Side-chain changes in a minibinder against UPF0235 protein F4Y98_03630

The target is the UPF0235 protein F4Y98_03630, and the sequence used here may be one domain of it. Its site spans several strands and their neighbouring loops, and mixes arginines with small polar, acidic and nonpolar residues.

Target sequence: MPTARITVQVTPRASHEEILGFEEDALRVRVTAPPARDRANRALERLLARRLDLRPSAVQVVSGQTVRRKVVEIEGLEEAEVRSRLGGDSG

The starting design is a helical minibinder of 87 residues: SMTERILRRIARRVLRELGLDAERDFSEEIREFRDYFEEAESLEEKEDVAVDNVNYIVERKFGIKMTLELRLEIDRLAERAAREILQ

The two are predicted to dock like this:
């Protein structure tokens, strides 16, 4: 089973959820959750799982739990496929 | 409080650099992030909360359409301001 890791930079308390694309080798993501440790991380995990058509348990923050710049591990897709789906097109 | 003054100072600096009205009242938005800032244990975590607070203020108070380019600029300015004021 393939496993991917990507770097994500998260902005909490945004007006709506949004995946902005990759910049400086980090996926830029906005979530509506408050900046509380766990809430933003879980919102990020659910948003990415939904966007990648994976079960919520397939996406997990594995580093940077308390800071904006996080590493996310994704089970079920290779890194190239993850990057293509999340950043290859704006639509 | 001292936390609120710090967060306000960081936000005002960024707003001035963006050409926005730094004298507007955003006390409520500052208070919303106060506890998160105080709970943060490291300097890096405190800087991140301050940067998040600035993003929140710009979007909420000024209603500016947040393009990717503007968001990146806000992040850069806020990171610099937080680093300089908190160190």
């Amino acid at each position: 089973m393939p496993t991917a890791r990507i770097t994500v930079q998260v902005t909490p308390r945004a007006s709506h959820e949004e995946i902005l694309g990759f910049e400086e080798d980090a996926l830029r993501v906005r979530v509506t959750a408050p900046p509380a440790r766990d809430r933003a991380n879980r919102a990020l995990e659910r948003l990415l799982a939904r966007r990648l058509d994976l079960r919520p348990s397939a996406v997990q923050v594995v580093s940077g739990q308390t800071v904006r710049r996080k590493v996310v591990e994704i089970e079920g897709l290779e890194e190239a496929e993850v990057r293509s789906r999340l950043g290859g097109d704006s639509g | 409080s001292m936390t609120e003054r710090i967060l306000r100072r960081i936000a005002r600096r960024v707003l001035r650099e963006l050409g926005l009205d730094a004298e507007r009242d955003f006390s409520e938005e500052i208070r919303e992030f106060r506890d998160y800032f105080e709970e943060a244990e490291s300097l890096e975590e405190k800087e991140d909360v301050a940067v998040d607070n600035v993003n929140y203020i710009v979007e909420r108070k000024f209603g500016i359409k947040m393009t990717l380019e503007l968001r990146l600029e806000i992040d850069r300015l806020a990171e610099r301001a937080a680093r300089e004021i908190l160190q």

Nothing here has been tested at the bench, and all structures and effects on binding come from a model. Each mutant is compared with the parent sequence, meaning the best design up to that point. Mutations always refer to the binder.

The mutant carrying E59M and L68F comes out far behind in the prediction. In the parent sequence, E59 on helix 3 hydrogen bonds to target S15, including its backbone, and forms a salt bridge with target R30, while L68 on helix 4 rests against target L20. Methionine cannot replace those polar links and phenylalanine is bulkier than leucine, so either could explain why no reliable complex emerges.

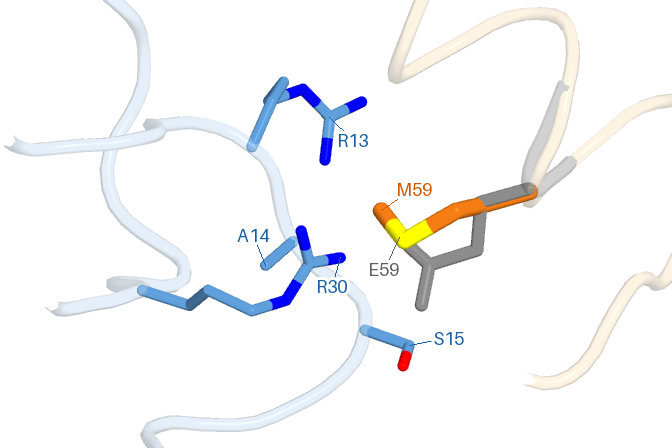
E59M laid onto the earlier pose near target S15 and R30, with the old side chain gray, the new one orange and target residues blue. Each close-up shows one of several predicted models, with close polar atoms joined by dashes; a bond that most other predictions lack is treated as absent in the text.

D48Y is predicted to be severely damaging. The binder's D48, on helix 3, lies against target V67 and R68, holding the arginine by both a backbone hydrogen bond and a salt bridge. Tyrosine removes the charge and adds a large ring, which probably explains why the model can no longer place the binder with confidence.

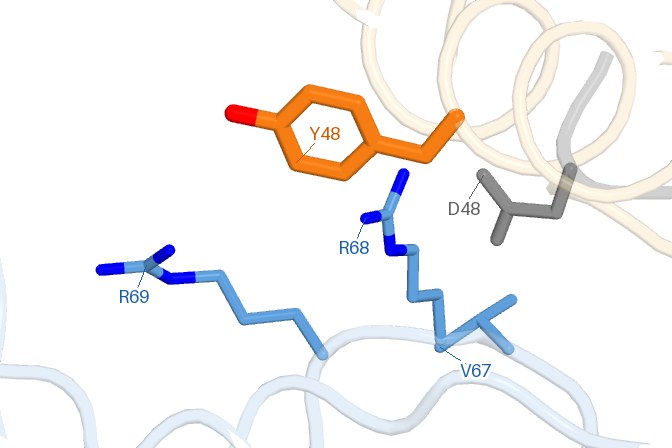
D48Y beside target V67, R68 and R69.

With E45D and E59S, the binder is much less likely to bind, by the model. E45 on helix 3 touches target T66 and hydrogen bonds to it. Aspartate keeps the charge with less reach, and serine at 59 cannot form the salt bridge to target R30. The pose becomes uncertain, and either shortening may be responsible.

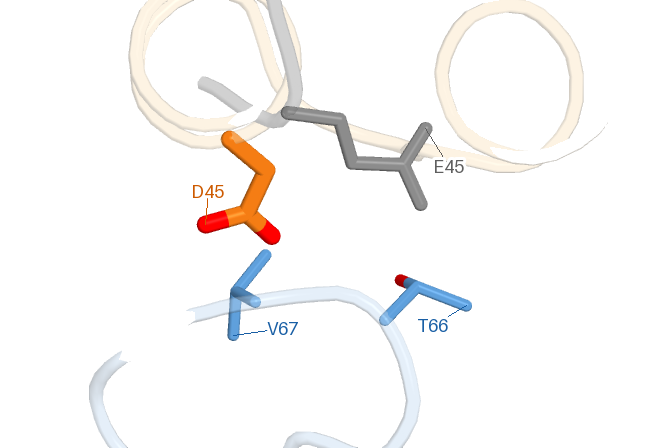
E45D beside target T66 and V67.

Combining E45V with E59L gives what is expected to be a far weaker binder. Both glutamates become hydrocarbon side chains, unable to hydrogen bond to target T66 and S15 or to pair with target R30. No dependable pose remains, which suggests that nonpolar bulk is a poor substitute in at least one of these places.

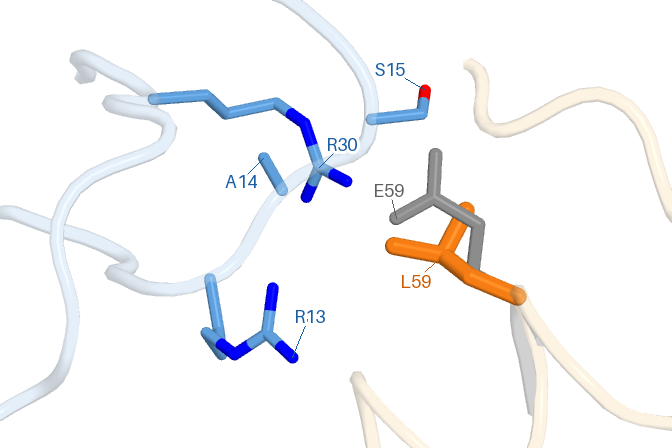
E59L on the earlier pose, near target R13, A14, S15 and R30.

E44K together with D48E falls well behind in the prediction, with no settled pose. E44 on helix 3 lies against target V67, and lysine brings a positive charge close to target R68. Glutamate at 48 stays acidic but may be too long for the contacts that aspartate makes with that arginine. The two effects cannot be separated.

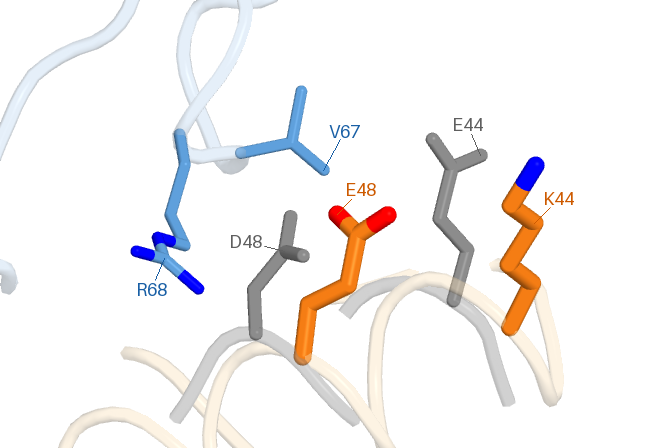
D48E and E44K near target V67 and R68.

E59P on its own is highly damaging, according to the model. Proline offers no carboxylate to target S15 or R30 and also tends to disrupt a helix. Lost contacts, a distorted helix 3, or both could account for the uncertain placement of the binder.

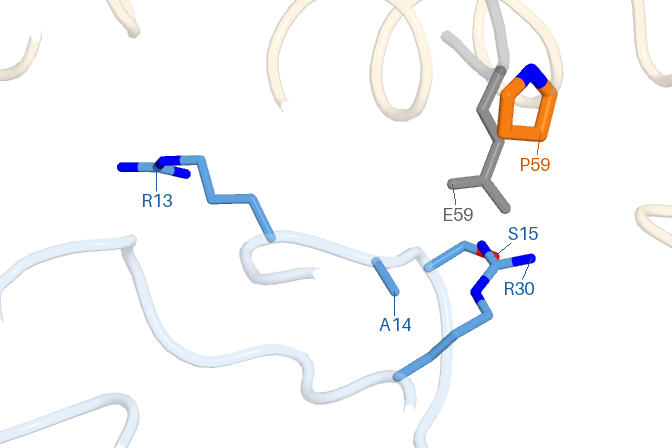
E59P near target R13, A14, S15 and R30.

The pair V51I and L72V comes out ahead in the prediction. Position 51 on helix 3 still leans on target R68, now with one more carbon, and the smaller side chain at 72 on helix 4 still meets target E23. The binder's D75 gains a hydrogen bond to target Q9, while its E79 loses a salt bridge to target R68. Helix 4 may sit more comfortably, but the contacts do not show which mutation helps. Both enter the parent sequence.

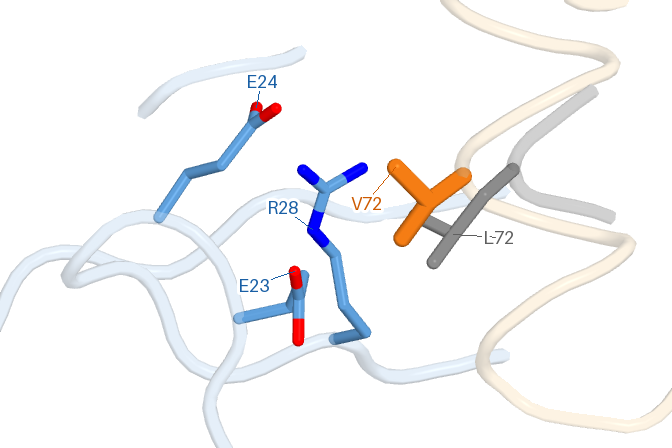
L72V beside target E23, E24 and R28.

I51Q with D75T makes binding far less likely, by the model, and leaves the pose unresolved. D75 on helix 4 forms salt bridges with target R28 and R68 besides its bond to Q9, and neutral threonine cannot pair with those charges. Glutamine also puts a polar group where isoleucine covered part of target R68, so either loss may matter.

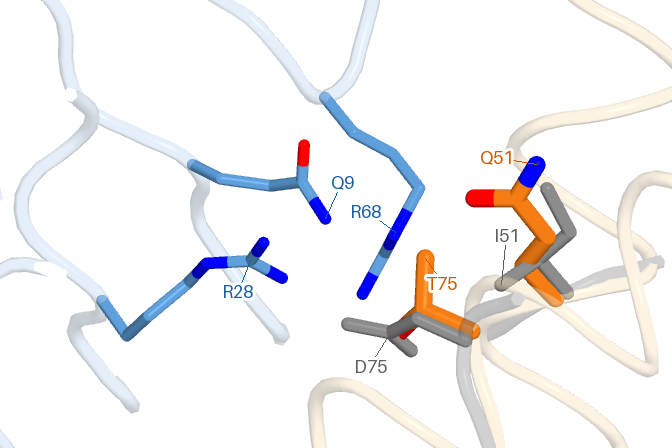
D75T and I51Q on the earlier pose, near target Q9, R28 and R68.

The F33E and E59Y mutant is expected to be a much weaker binder. F33 on helix 2 sets its ring against target R13 and P35, a broad contact that glutamate is unlikely to reproduce even though its charge complements arginine. Tyrosine at 59 meanwhile gives up the charge facing target R30. The model finds no convincing arrangement.

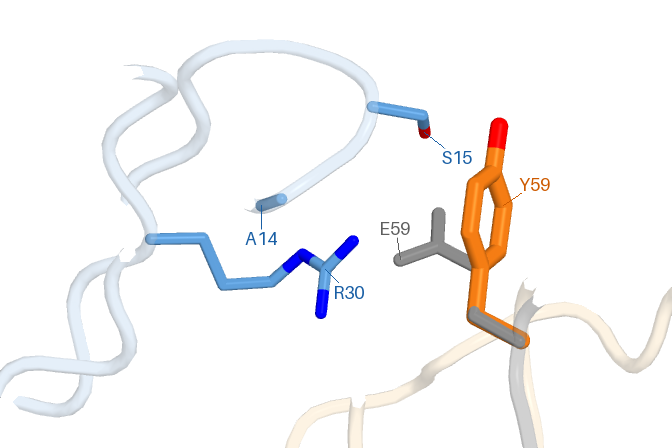
E59Y on the earlier pose, near target A14, S15 and R30.

F33D and L68R together are predicted to be very damaging. The ring against target R13 and P35 is again removed. The binder's L68, which in this parent sequence touches target E23 and R28, becomes a positive residue that R28 may repel. Either change could underlie the loss of a trustworthy pose.

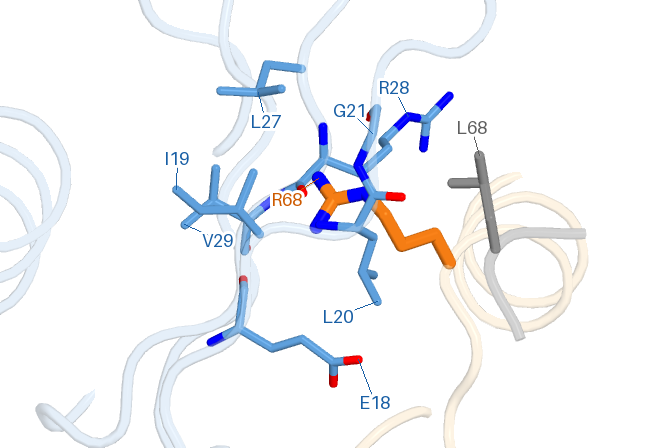
L68R on the earlier pose, near target E18, L20, G21 and R28.

Pairing E32D with E44F puts the design far behind in the prediction. E32 on helix 2 forms a salt bridge with target R13, which the shorter aspartate may struggle to reach. Phenylalanine at 44 could in principle suit target V67, but it is bulkier and removes another acid. With no reliable pose, the cause stays open.

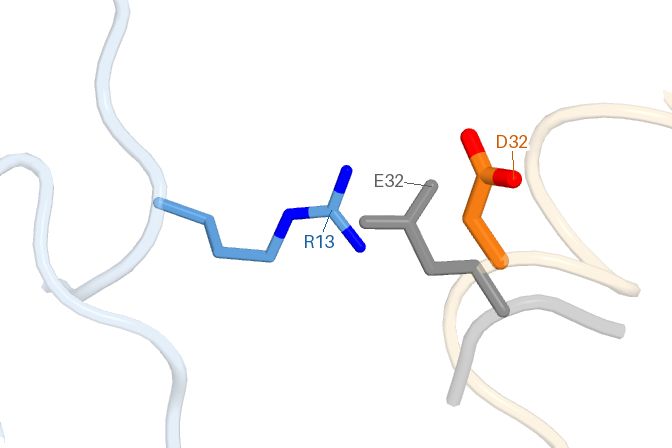
E32D beside target R13.

R71F is predicted to be advantageous. The binder's R71, on helix 4, lies against target L20 and R30, bringing two positive charges together. Phenylalanine keeps the L20 contact and also meets target T11 and R28, so relief of repulsion and new packing are both plausible benefits. Elsewhere, the binder's R60 gains contacts with target A14 and S15, its L68 leaves target E23, and a salt bridge to target R68 passes from D52 to D48. F71 joins the parent sequence.

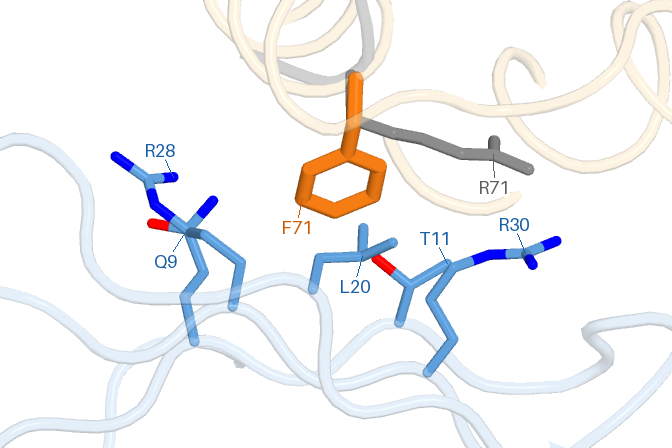
R71F among target Q9, T11, L20, R28 and R30.

A much weaker binder is expected from I51H with D75L. Leucine cannot make the aspartate's links to target Q9, R28 and R68, and histidine places a polar ring against that same R68. The binder has no well-defined position, as in the earlier mutant at these two sites, and again their contributions are entangled.

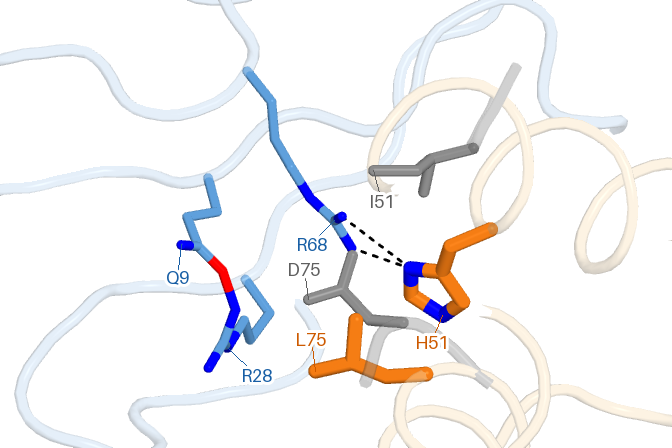
D75L and I51H near target Q9, R28 and R68.

E59H comes out far behind in the prediction. Histidine keeps a hydrogen bond to target S15 but loses the bond to its backbone and the salt bridge to target R30. The binder's R60 also lets go of target A14 and S15, and new contacts from its L68 to target G21 and E23 do not compensate. This single mutation suggests that position 59 needs the carboxylate itself, in keeping with every other replacement tried there.

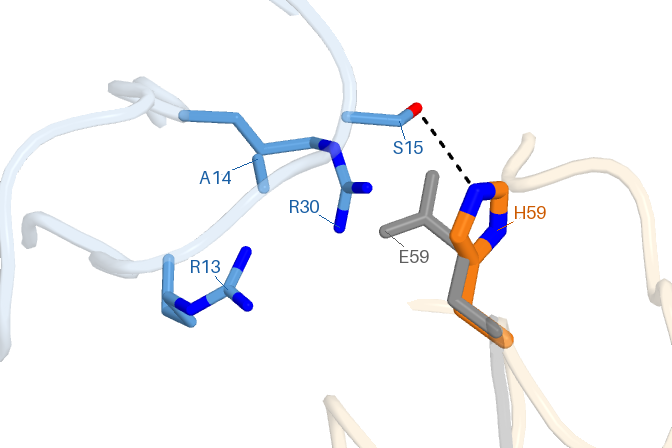
E59H near target R13, A14, S15 and R30.

With R60K and F71N, the design is more likely to bind, by the model. R60 on helix 3 touches target S15 and hydrogen bonds to the backbone of target R13 and A14, but sits near the like charge of R13. Lysine makes no lasting contact. Asparagine at 71 stays against target L20 and hydrogen bonds to target T11 and R28 where the ring only touched them. The binder's L68 gains target G21, and the salt bridge to target R68 returns from D48 to D52. The new hydrogen bonds or reduced repulsion may explain the gain, and both mutations are carried forward.

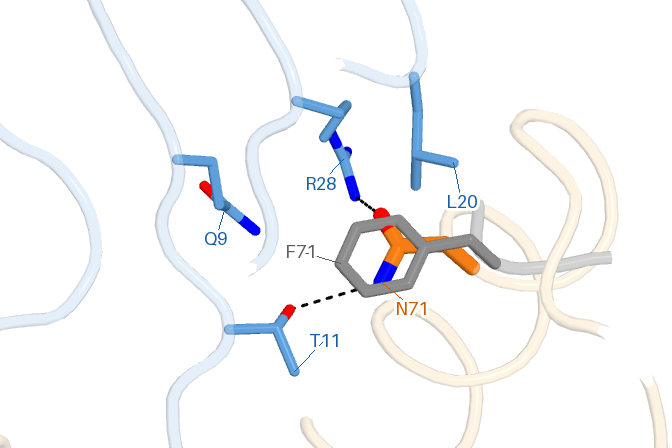
F71N among target Q9, T11, L20 and R28.

The E41F and N55Y mutant is expected to be a weaker binder. Loop position 41 only grazes target R37 with either side chain, and position 55 on helix 3 keeps touching target T11. However, the binder's N71 loses its hydrogen bond to T11, perhaps crowded by the tyrosine, although neither mutation is tested alone. A restored salt bridge from the binder's E79 to target R68 does not make up the difference, and the parent sequence stands.

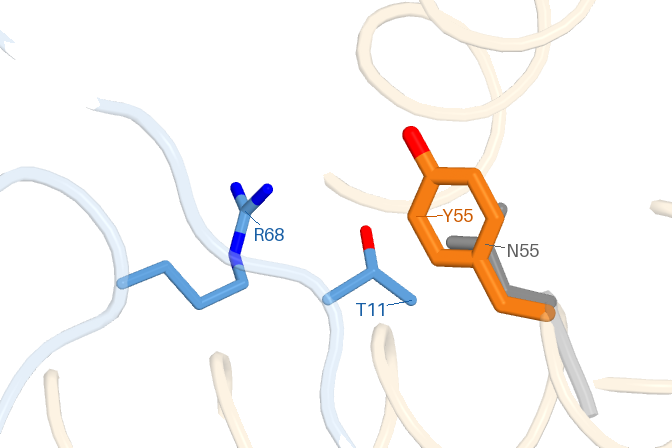
N55Y beside target T11 and R68.

The best design differs from the start by V51I, R60K, R71N and L72V. It comes out far ahead of the start in the prediction, with a confidently modelled interface.

Final sequence: SMTERILRRIARRVLRELGLDAERDFSEEIREFRDYFEEAESLEEKEDVAIDNVNYIVEKKFGIKMTLELNVEIDRLAERAAREILQ

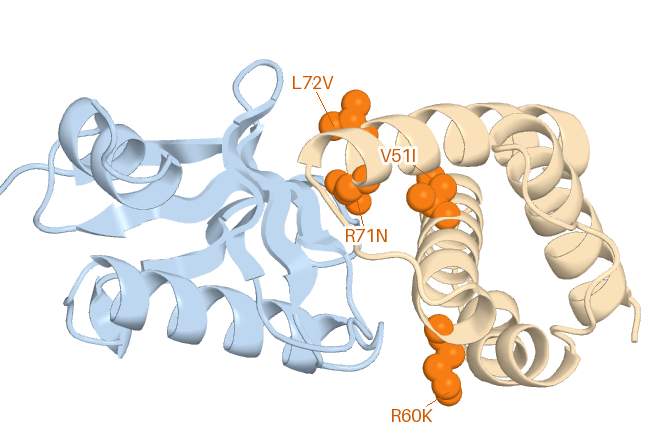
The final complex, with the target pale blue, the binder pale orange and the side chains that differ from the start as orange spheres.

The predictions favor a binder that answers this target's arginines with well-placed acids. The clearest cases are glutamate at 59, facing target S15 and R30, and aspartate at 48, against target V67 and R68. The modelled interface also uses the binder's D75 against target Q9, R28 and R68, its D52 against R68, E32 against R13, and E45 against R37 and T66. The evidence for these is less direct, since they are changed only in pairs or not at all.

Around the acids, the predictions favor a neutral residue at 71, with asparagine bonding to target T11 and R28 in the best design and lysine accompanying it at 60. Nonpolar packing comes from the binder's F33 on target R13 and P35, I51 on R68, L68 on L20, G21 and R28, and V72 on E23 and R28. The model argues against replacing the acids at 48 and 59 and against arginine at 71. More tentatively, it discourages changing the length of interface acids, removing the ring at 33, or adding bulk at 55 beside target T11.